The target was a bacterial aspartyl/asparaginyl beta-hydroxylase domain-containing protein.

Target sequence: MAGAGVNPAPFHDPARFPFVAELERHWQEIYAEFLAVQDALGDYVEAQLYDHGWQVFGLWNLPHREPLTEGVLRCPRTAALVEHLLPGHGAVAFSVLQPGARIKPHQGKAGPYLRCHLALEVPPGDCAIRVAAETRGWQEGRALVLDDRLEHEAWNLAAARRVVLLLDFIA

Starting nanobody, numbered sequentially along the chain: EVQLVESGGGQVETGGSLRLSCQASGSKIELYAFAWFRQRPGKEREFVATIGSESGSTTYGSSVKGRFTISRDNAKSTVYLQMNSLKPEDTAVYYCYANRLFSDSWGQGTQVTVSS

The two are predicted to dock like this:
């Protein structure tokens, strides 16, 4: 029931996880690699979870952290940083919500992972994520840490896209 | 959403062989990594084999390495598990599993029974 060795909470204080500050320090390098691969975004495969506009570019799959060859080769600085900071990480991808996109309420996979969102583009306006009864927006260059095993949803009702680096990790 | 249906299970004698199939349906099946897991009587579900979405890289659990082979045919949207040199401890329900990033899907399972 409880998560991977941390207190149950919809959102966790990012300062409790040492890798977060280092990830945030490099956010502009990560963003530059996103910009270089943004032409290769694809619609997320679980079409039942959204109406439109949820696109991703993957670096690693589960269950065995399969490297996605294009992602690792085209984002080498991001890949090296993640492997250095989080040798036990789970899935890693860029995740984009286009204007008007909504991710419907759902629960993520059971397991030991928490989820980190490092924000790379955040539009002004109504763009947020709800986990259980708590809702947060993003701030460019800063991370959220959340428990996606709880019911959650997200939306971008703003006029420009929202971009995060999404990574699963074990606390 | 990807749906998975296993087939090919059954009863076989020790030392025999079986080939399991997993038919996948849905969009963009070629982007998924696939795996087989099994649940032996009284045990937790355990990893058997995986095959990646790209080069077809494979990894095996230590108890099946050298005896089992996972393969895929993207044109038929099918994943196979060739099981050779079967032992009674291979008796289990075998589950097909598919994953792409944050998405996973499980099949309903197929029973394999290996008799002495």
């Amino acid at each position: 029931m409880a998560g991977a060795g941390v207190n149950p909470a919809p959102f966790h204080d990012p300062a409790r996880f040492p890798f977060v500050a280092e990830l945030e320090r490099h956010w502009q390098e990560i963003y530059a690699e996103f910009l270089a691969v943004q032409d290769a975004l694809g619609d997320y495969v679980e079409a039942q979870l959204y109406d439109h506009g949820w696109q991703v570019f993957g670096l690693w799959n589960l269950p065995h952290r399969e490297p996605l060859t294009e992602g690792v080769l085209r984002c080498p600085r991001t890949a090296a940083l993640v492997e250095h900071l989080l040798p036990g990480h789970g899935a890693v991808a860029f995740s984009v919500l286009q204007p008007g996109a909504r991710i419907k309420p759902h629960q993520g996979k059971a397991g030991p992972y928490l989820r980190c969102h490092l924000a790379l583009e955040v539009p002004p306006g109504d763009c947020a994520i709800r986990v259980a009864a708590e809702t947060r927006g993003w701030q460019e260059g800063r991370a959220l840490v959340l428990d996606d095993r709880l019911e959650h949803e997200a939306w971008n009702l703003a006029a420009a896209r929202r971009v995060v680096l999404l990574l699963d990790f074990i606390a | 959403e990807v749906q998975l249906v296993e087939s090919g299970g059954g009863q076989v004698e020790t030392g025999g062989s079986l080939r399991l199939s997993c038919q996948a349906s849905g969009s963009k099946i070629e982007l998924y990594a696939f795996a087989w897991f099994r649940q032996r009587p009284g045990k937790e579900r355990e990893f058997v084999a995986t095959i990646g979405s790209e080069s077809g890289s494979t990894t095996y659990g230590s108890s099946v390495k050298g005896r089992f082979t996972i393969s895929r045919d993207n044109a038929k949207s099918t994943v196979y598990l060739q099981m050779n040199s079967l032992k009674p401890e291979d008796t289990a329900v075998y589950y097909c599993y598919a994953n792409r990033l944050f998405s996973d899907s499980w099949g309903q399972g197929t029973q394999v029974t290996v008799s002495s």

All structures and effects on binding described here were computed, not measured, and reflect how a structure prediction model judged each interface.

## Variant 1: R100Y

After R100Y, the predicted affinity for the target was higher, and this variant became the running best. In the binder's CDR3, Arg100 had rested against target Val45. Tyr100 kept that contact, packed against target Tyr44 and hydrogen-bonded to it through the backbone. Binder Lys28 also reached target Asp43 and Val45. An aromatic ring probably suited this largely nonpolar patch better than a flexible, charged side chain.

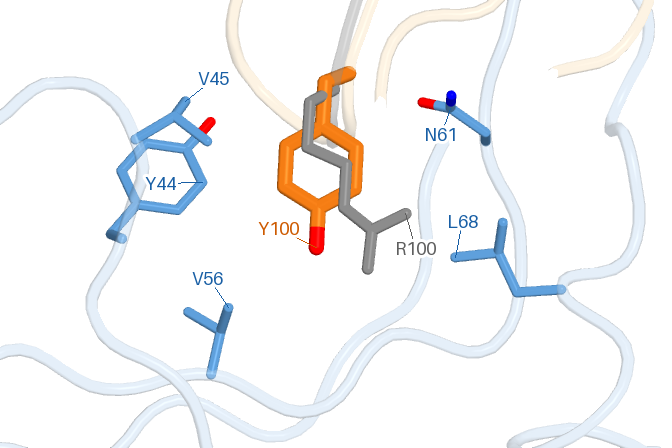
R100Y beside target Tyr44 and Val45, with the old side chain in gray, the new one in orange and target residues in blue. Dashes in these pictures mark polar contacts in a single prediction; some don't hold up in repeat predictions, and the text doesn't count them.

## Variant 2: L31S

As a variant of the running best, L31S was predicted to be a weaker binder and was dropped. Leu31 in CDR1 had only grazed target Val45 and Asn61, and the smaller serine grazed Asn61 alone. Some nonpolar cover for Val45 may have been lost, although such faint contacts explained little.

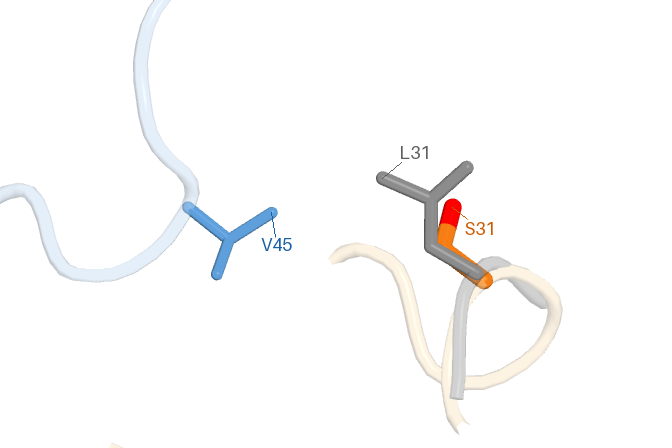
L31S near target Val45.

## Variant 3: I29L + N99E

I29L + N99E on the binder raised predicted binding over the running best, and both mutations were kept. CDR1 position 29 made no lasting target contact with either side chain. In CDR3, Glu99 retained Asn99's backbone hydrogen bond to target Asn61 and its packing on target Leu62. It gave up a hydrogen bond to the Leu62 backbone but packed against target Lys109 and formed a salt bridge with it. Binder Phe102 also gained contact with target Val56. The charge pair was the likeliest explanation, though a contribution from Leu29 could not be excluded.

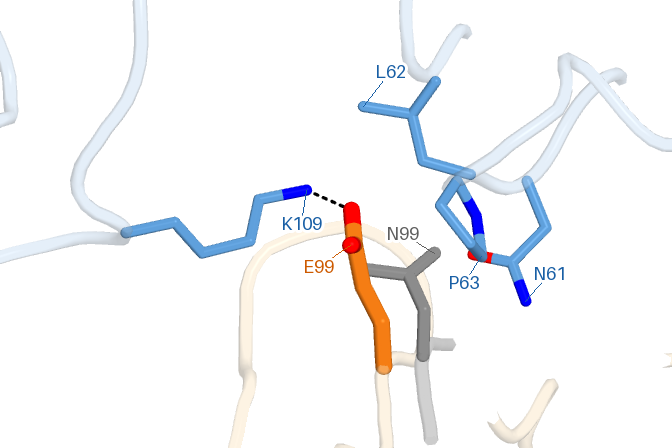
N99E among target Asn61, Leu62, Pro63 and Lys109.

## Variant 4: G52D + Y100D

After G52D + Y100D, the computed affinity was much lower, and neither mutation was retained. CDR2 Gly52 had scarcely met target Glu66, whereas Asp52 pressed a like charge against it, and binder Ser53 and Glu54 lost their hydrogen bonds to that glutamate. Asp100 still contacted target Tyr44 and gained a backbone hydrogen bond to target Lys109, but it left target Val45 and lay close to target Glu46. Repulsion at either site, or both, probably outweighed the new hydrogen bonds.

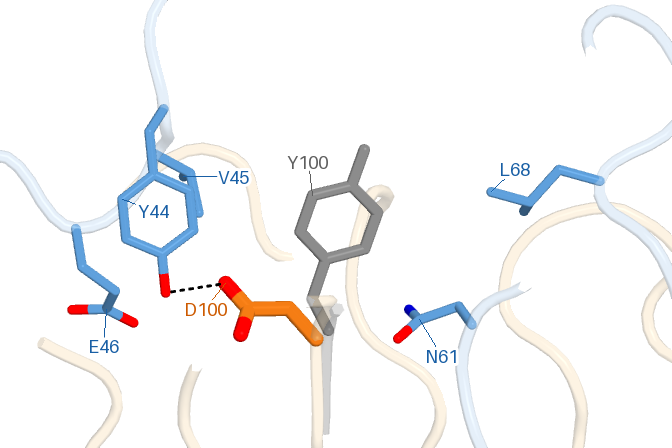
Y100D beside target Tyr44, Val45 and Glu46.

## Variant 5: S103Y

S103Y was predicted to be a stronger binder than the running best and took its place. CDR3 Ser103 had hydrogen-bonded to target Tyr44 and packed against it and target Glu46. Of the Tyr44 contacts, Tyr103 kept only the backbone hydrogen bond, but it stayed against Glu46 and extended to target Leu49 and His106. Covering surface beyond the reach of serine apparently more than repaid the lost side-chain hydrogen bond.

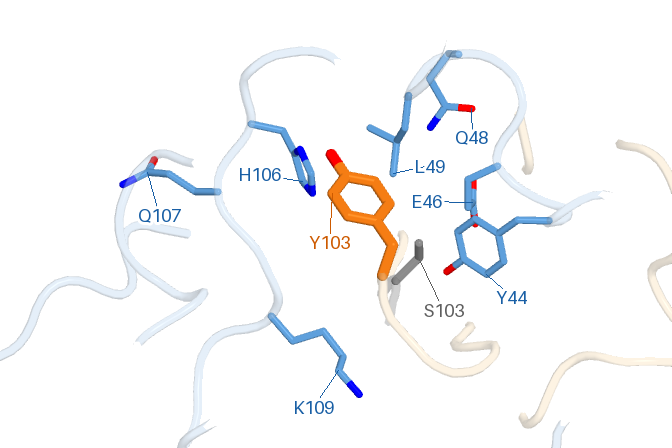
S103Y among target Tyr44, Glu46, Leu49 and His106.

## Variant 6: E54R + E99K

With E54R + E99K on the binder, predicted binding fell far below that of the running best, and the pair was discarded. CDR2 Glu54 had packed on target Leu68 and Thr69 and hydrogen-bonded to Thr69 and, through its backbone, to target Glu66. Glu99 had been paired with target Lys109. With both charges reversed, the complex could not be modelled reliably, so there were no new contacts to examine and the loss could not be assigned to either mutation.

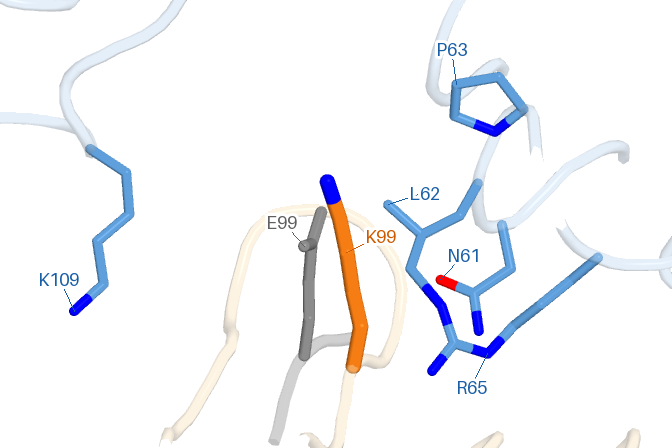
E99K with target Asn61, Leu62 and Lys109.

## Variant 7: F102N

After F102N, the expected affinity dropped sharply, and the running best stood. CDR3 Phe102 had occupied a pocket lined by target Tyr44, Trp54, Val56, Ala93, Arg115 and Leu166. Asn102 instead hydrogen-bonded to target Arg115 and Asp168. The nanobody shifted, and its Lys28, Tyr32 and Phe47 each lost a target contact. A small polar amide seemed unable to replace a ring that anchored the binder in a mostly hydrophobic cavity.

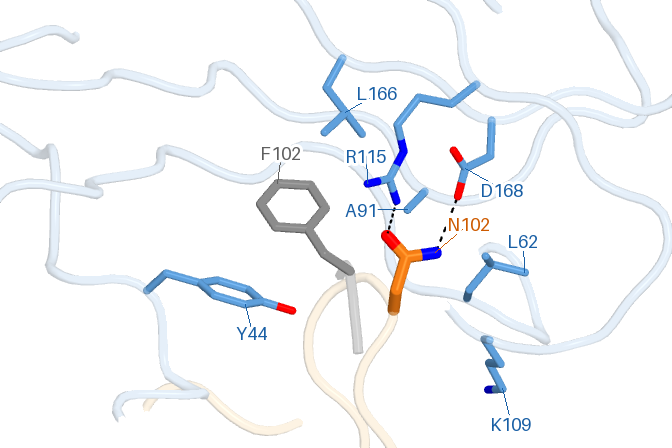
F102N with target Tyr44, Arg115, Leu166 and Asp168.

## Variant 8: Y32S

Relative to the running best, Y32S was a far weaker binder in the prediction and was set aside. CDR1 Tyr32 had lain against target Val45 and hydrogen-bonded to target Glu46. The serine variant yielded no dependable binding arrangement. Serine kept a hydroxyl but lacked the ring, which had presumably supplied both the packing surface and the reach to Glu46.

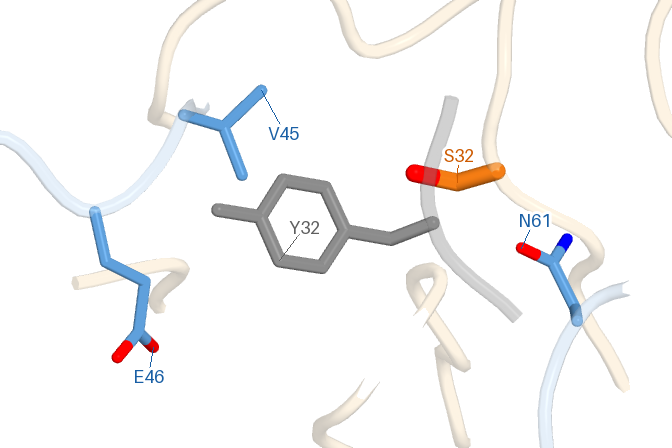
Y32S near target Val45 and Glu46.

## Variant 9: S55G + T59H

S55G + T59H on the binder increased computed binding, and the pair entered the running best. Both positions lay in CDR2. Neither Ser55 nor Gly55 contacted the target consistently, and His59 packed on target His64 as Thr59 had. The imidazole may have fitted His64 better, or glycine may have eased the turn of the loop, but the contacts did not account for the gain.

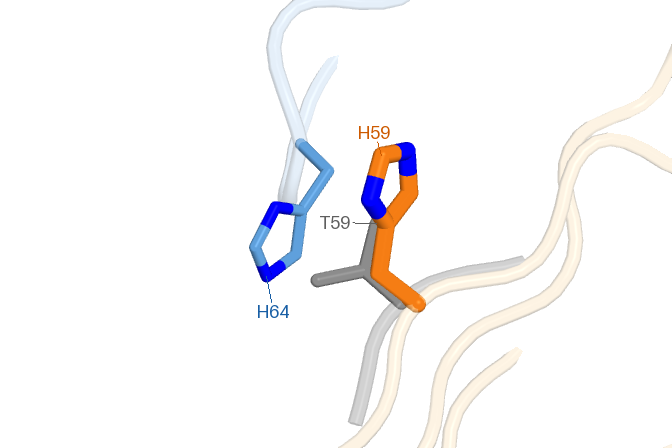
T59H beside target His64.

## Variant 10: F102R

After F102R, the predicted affinity was far lower, so Phe102 was retained. Arg102 lost the phenylalanine's pocket contacts, packed on target Leu62 and formed salt bridges with target Asp148 and Asp168, while lying near the like charge of target Arg115. The binder moved, bringing its Glu54 close to another like charge, target Glu70. As with asparagine, new polar interactions apparently could not compensate for the lost hydrophobic packing.

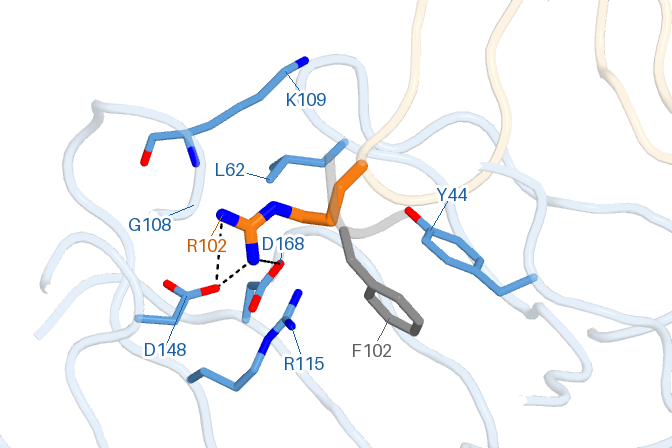
F102R with target Leu62, Arg115, Asp148 and Asp168.

## Variant 11: G52K + L101Q

As a variant of the running best, G52K + L101Q was modelled as a much weaker binder and was not kept. Gly52 had brushed target Glu66, yet Lys52 made no stable contact despite its complementary charge. CDR3 Leu101 had packed on target Val56, Gly58 and Ala93, with backbone hydrogen bonds to target Asn61 and Lys109. In a displaced complex, Gln101 kept only the Val56 contact and hydrogen-bonded to the target backbone at Gly42, Asp43 and Val45. Glutamine probably suited the nonpolar site poorly, although the bulk of Lys52 may also have contributed.

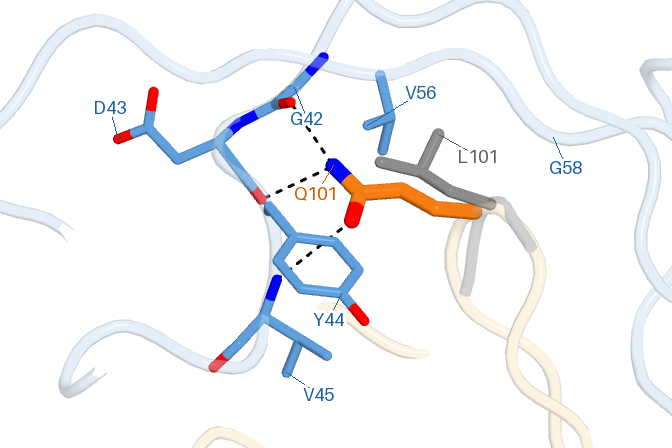
L101Q with target Gly42, Asp43, Val45, Val56 and Gly58, with the old binder superimposed on the new pose.

## Variant 12: E99K

E99K alone on the binder took predicted binding far below the running best, and Glu99 stayed. Lys99 preserved the contacts with target Asn61 and Leu62 but lost both the packing and the salt bridge with target Lys109. Binder Asp104 paired with Lys109 instead, while binder Lys28, Tyr32 and Tyr100 each lost a contact with the target's Tyr44 to Glu46 segment. This reversal was thus damaging even without E54R, which supported the inference that position 99 benefited from a negative charge.

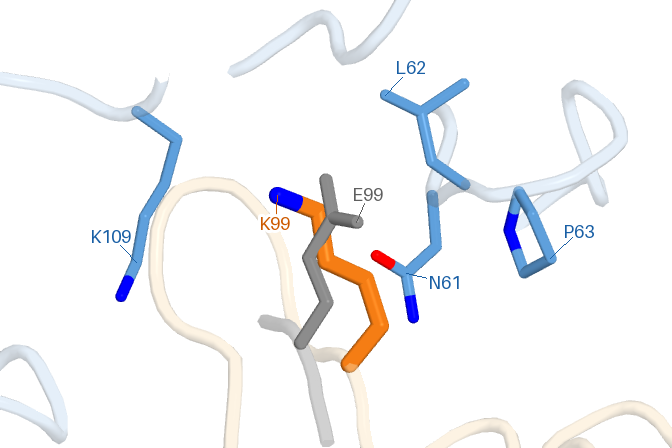
E99K among target Asn61, Leu62, Pro63 and Lys109.

## Variant 13: E54Y + H59E

After E54Y + H59E, the modelled affinity was much lower, and both mutations were dropped. Tyr54 held none of Glu54's contacts with target Glu66, Leu68 and Thr69, and binder Ser53 lost a hydrogen bond to Glu66. Glu59 still packed on target His64, as His59 had. The disrupted contacts pointed to position 54, though the two effects were not separated.

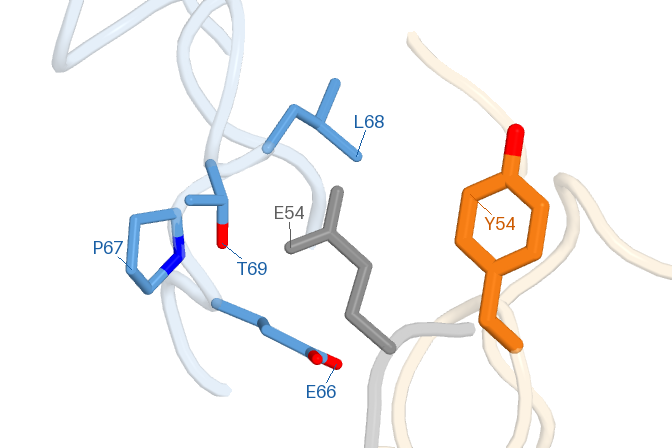
E54Y beside target Glu66, Pro67, Leu68 and Thr69.

## Variant 14: H59T + Y103P

Compared with the running best, H59T + Y103P was expected to bind far more weakly and was discarded. His59 had touched target His64, and Tyr103 had engaged target Tyr44, Glu46, Leu49 and His106, but no trustworthy complex emerged for the variant. Since Thr59 had been tolerated earlier, proline was the likelier cause. It lacked both the aromatic ring and a backbone amide hydrogen, and it may have distorted CDR3.

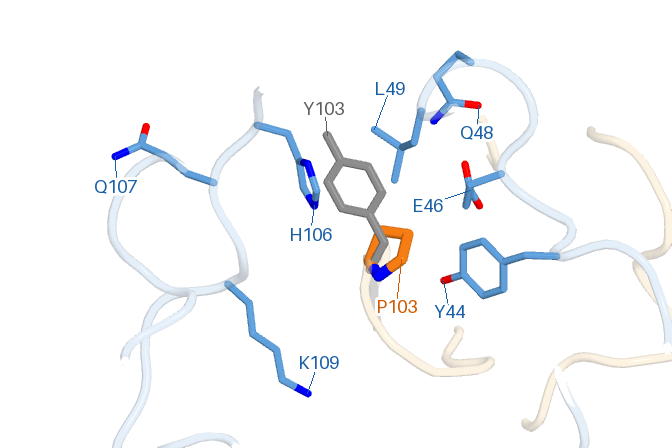
Y103P with target Tyr44, Glu46, Leu49 and His106.

## Variant 15: S53H

S53H on the binder greatly reduced predicted binding, leaving the running best unchanged. In CDR2, His53 kept the serine's hydrogen bonds to target Glu66 and added packing on Glu66 and target Leu68. However, neighboring binder Glu54 lost its contact with Leu68, its backbone hydrogen bond to Glu66 and its hydrogen bond to the backbone of target Thr69. The larger side chain appeared to gain its contacts by crowding out those of its neighbor.

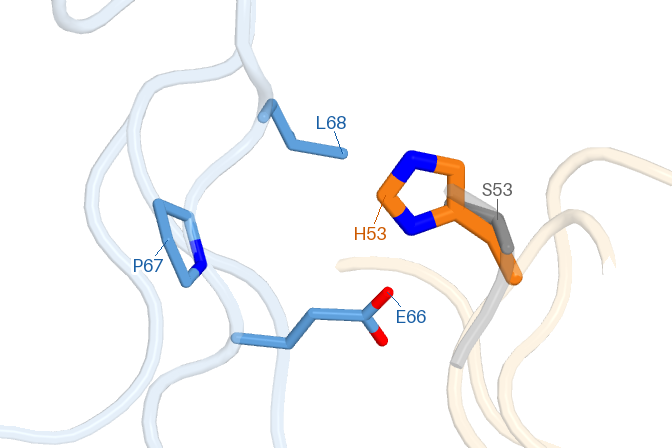
S53H beside target Glu66, Pro67 and Leu68.

## What the predictions favored

The best design overall was variant 9, carrying I29L + S55G + T59H + N99E + R100Y + S103Y. It had a confidently modelled interface and was predicted to bind far better than the starting nanobody.

Final sequence: EVQLVESGGGQVETGGSLRLSCQASGSKLELYAFAWFRQRPGKEREFVATIGSEGGSTHYGSSVKGRFTISRDNAKSTVYLQMNSLKPEDTAVYYCYAEYLFYDSWGQGTQVTVSS

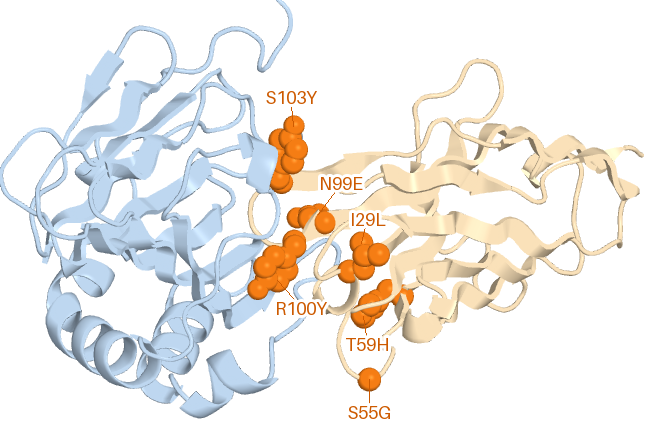
The whole final complex, with the target in pale blue, the binder in pale orange and the side chains that differ from the start as orange spheres.

The predictions favored an interface centered on a largely hydrophobic CDR3. Binder Phe102 filled the pocket around target Trp54, Val56 and Leu166, with nonpolar Leu101 alongside. Aromatic side chains were preferred at binder position 100, against target Tyr44 and Val45, and at position 103, against target Leu49 and His106. An acid was favored at position 99, opposite target Lys109.

Around this core, the predictions favored Tyr32 and, less strongly, Leu31 in CDR1, near target Val45. In CDR2 they favored a small residue at position 53 and Glu54 along the target's Glu66 to Thr69 segment. Gly52, Glu54 and Leu101 were changed only in pairs, so their individual importance was less certain, as was that of the adopted Leu29, Gly55 and His59.

The changes to avoid, on these predictions, were polar or charged residues in the hydrophobic pocket, a positive charge facing target Lys109, added acids beside target Glu46 or Glu66, bulk at binder position 53 and probably proline at 103. New hydrogen bonds and salt bridges did not rescue variants that gave up the central packing.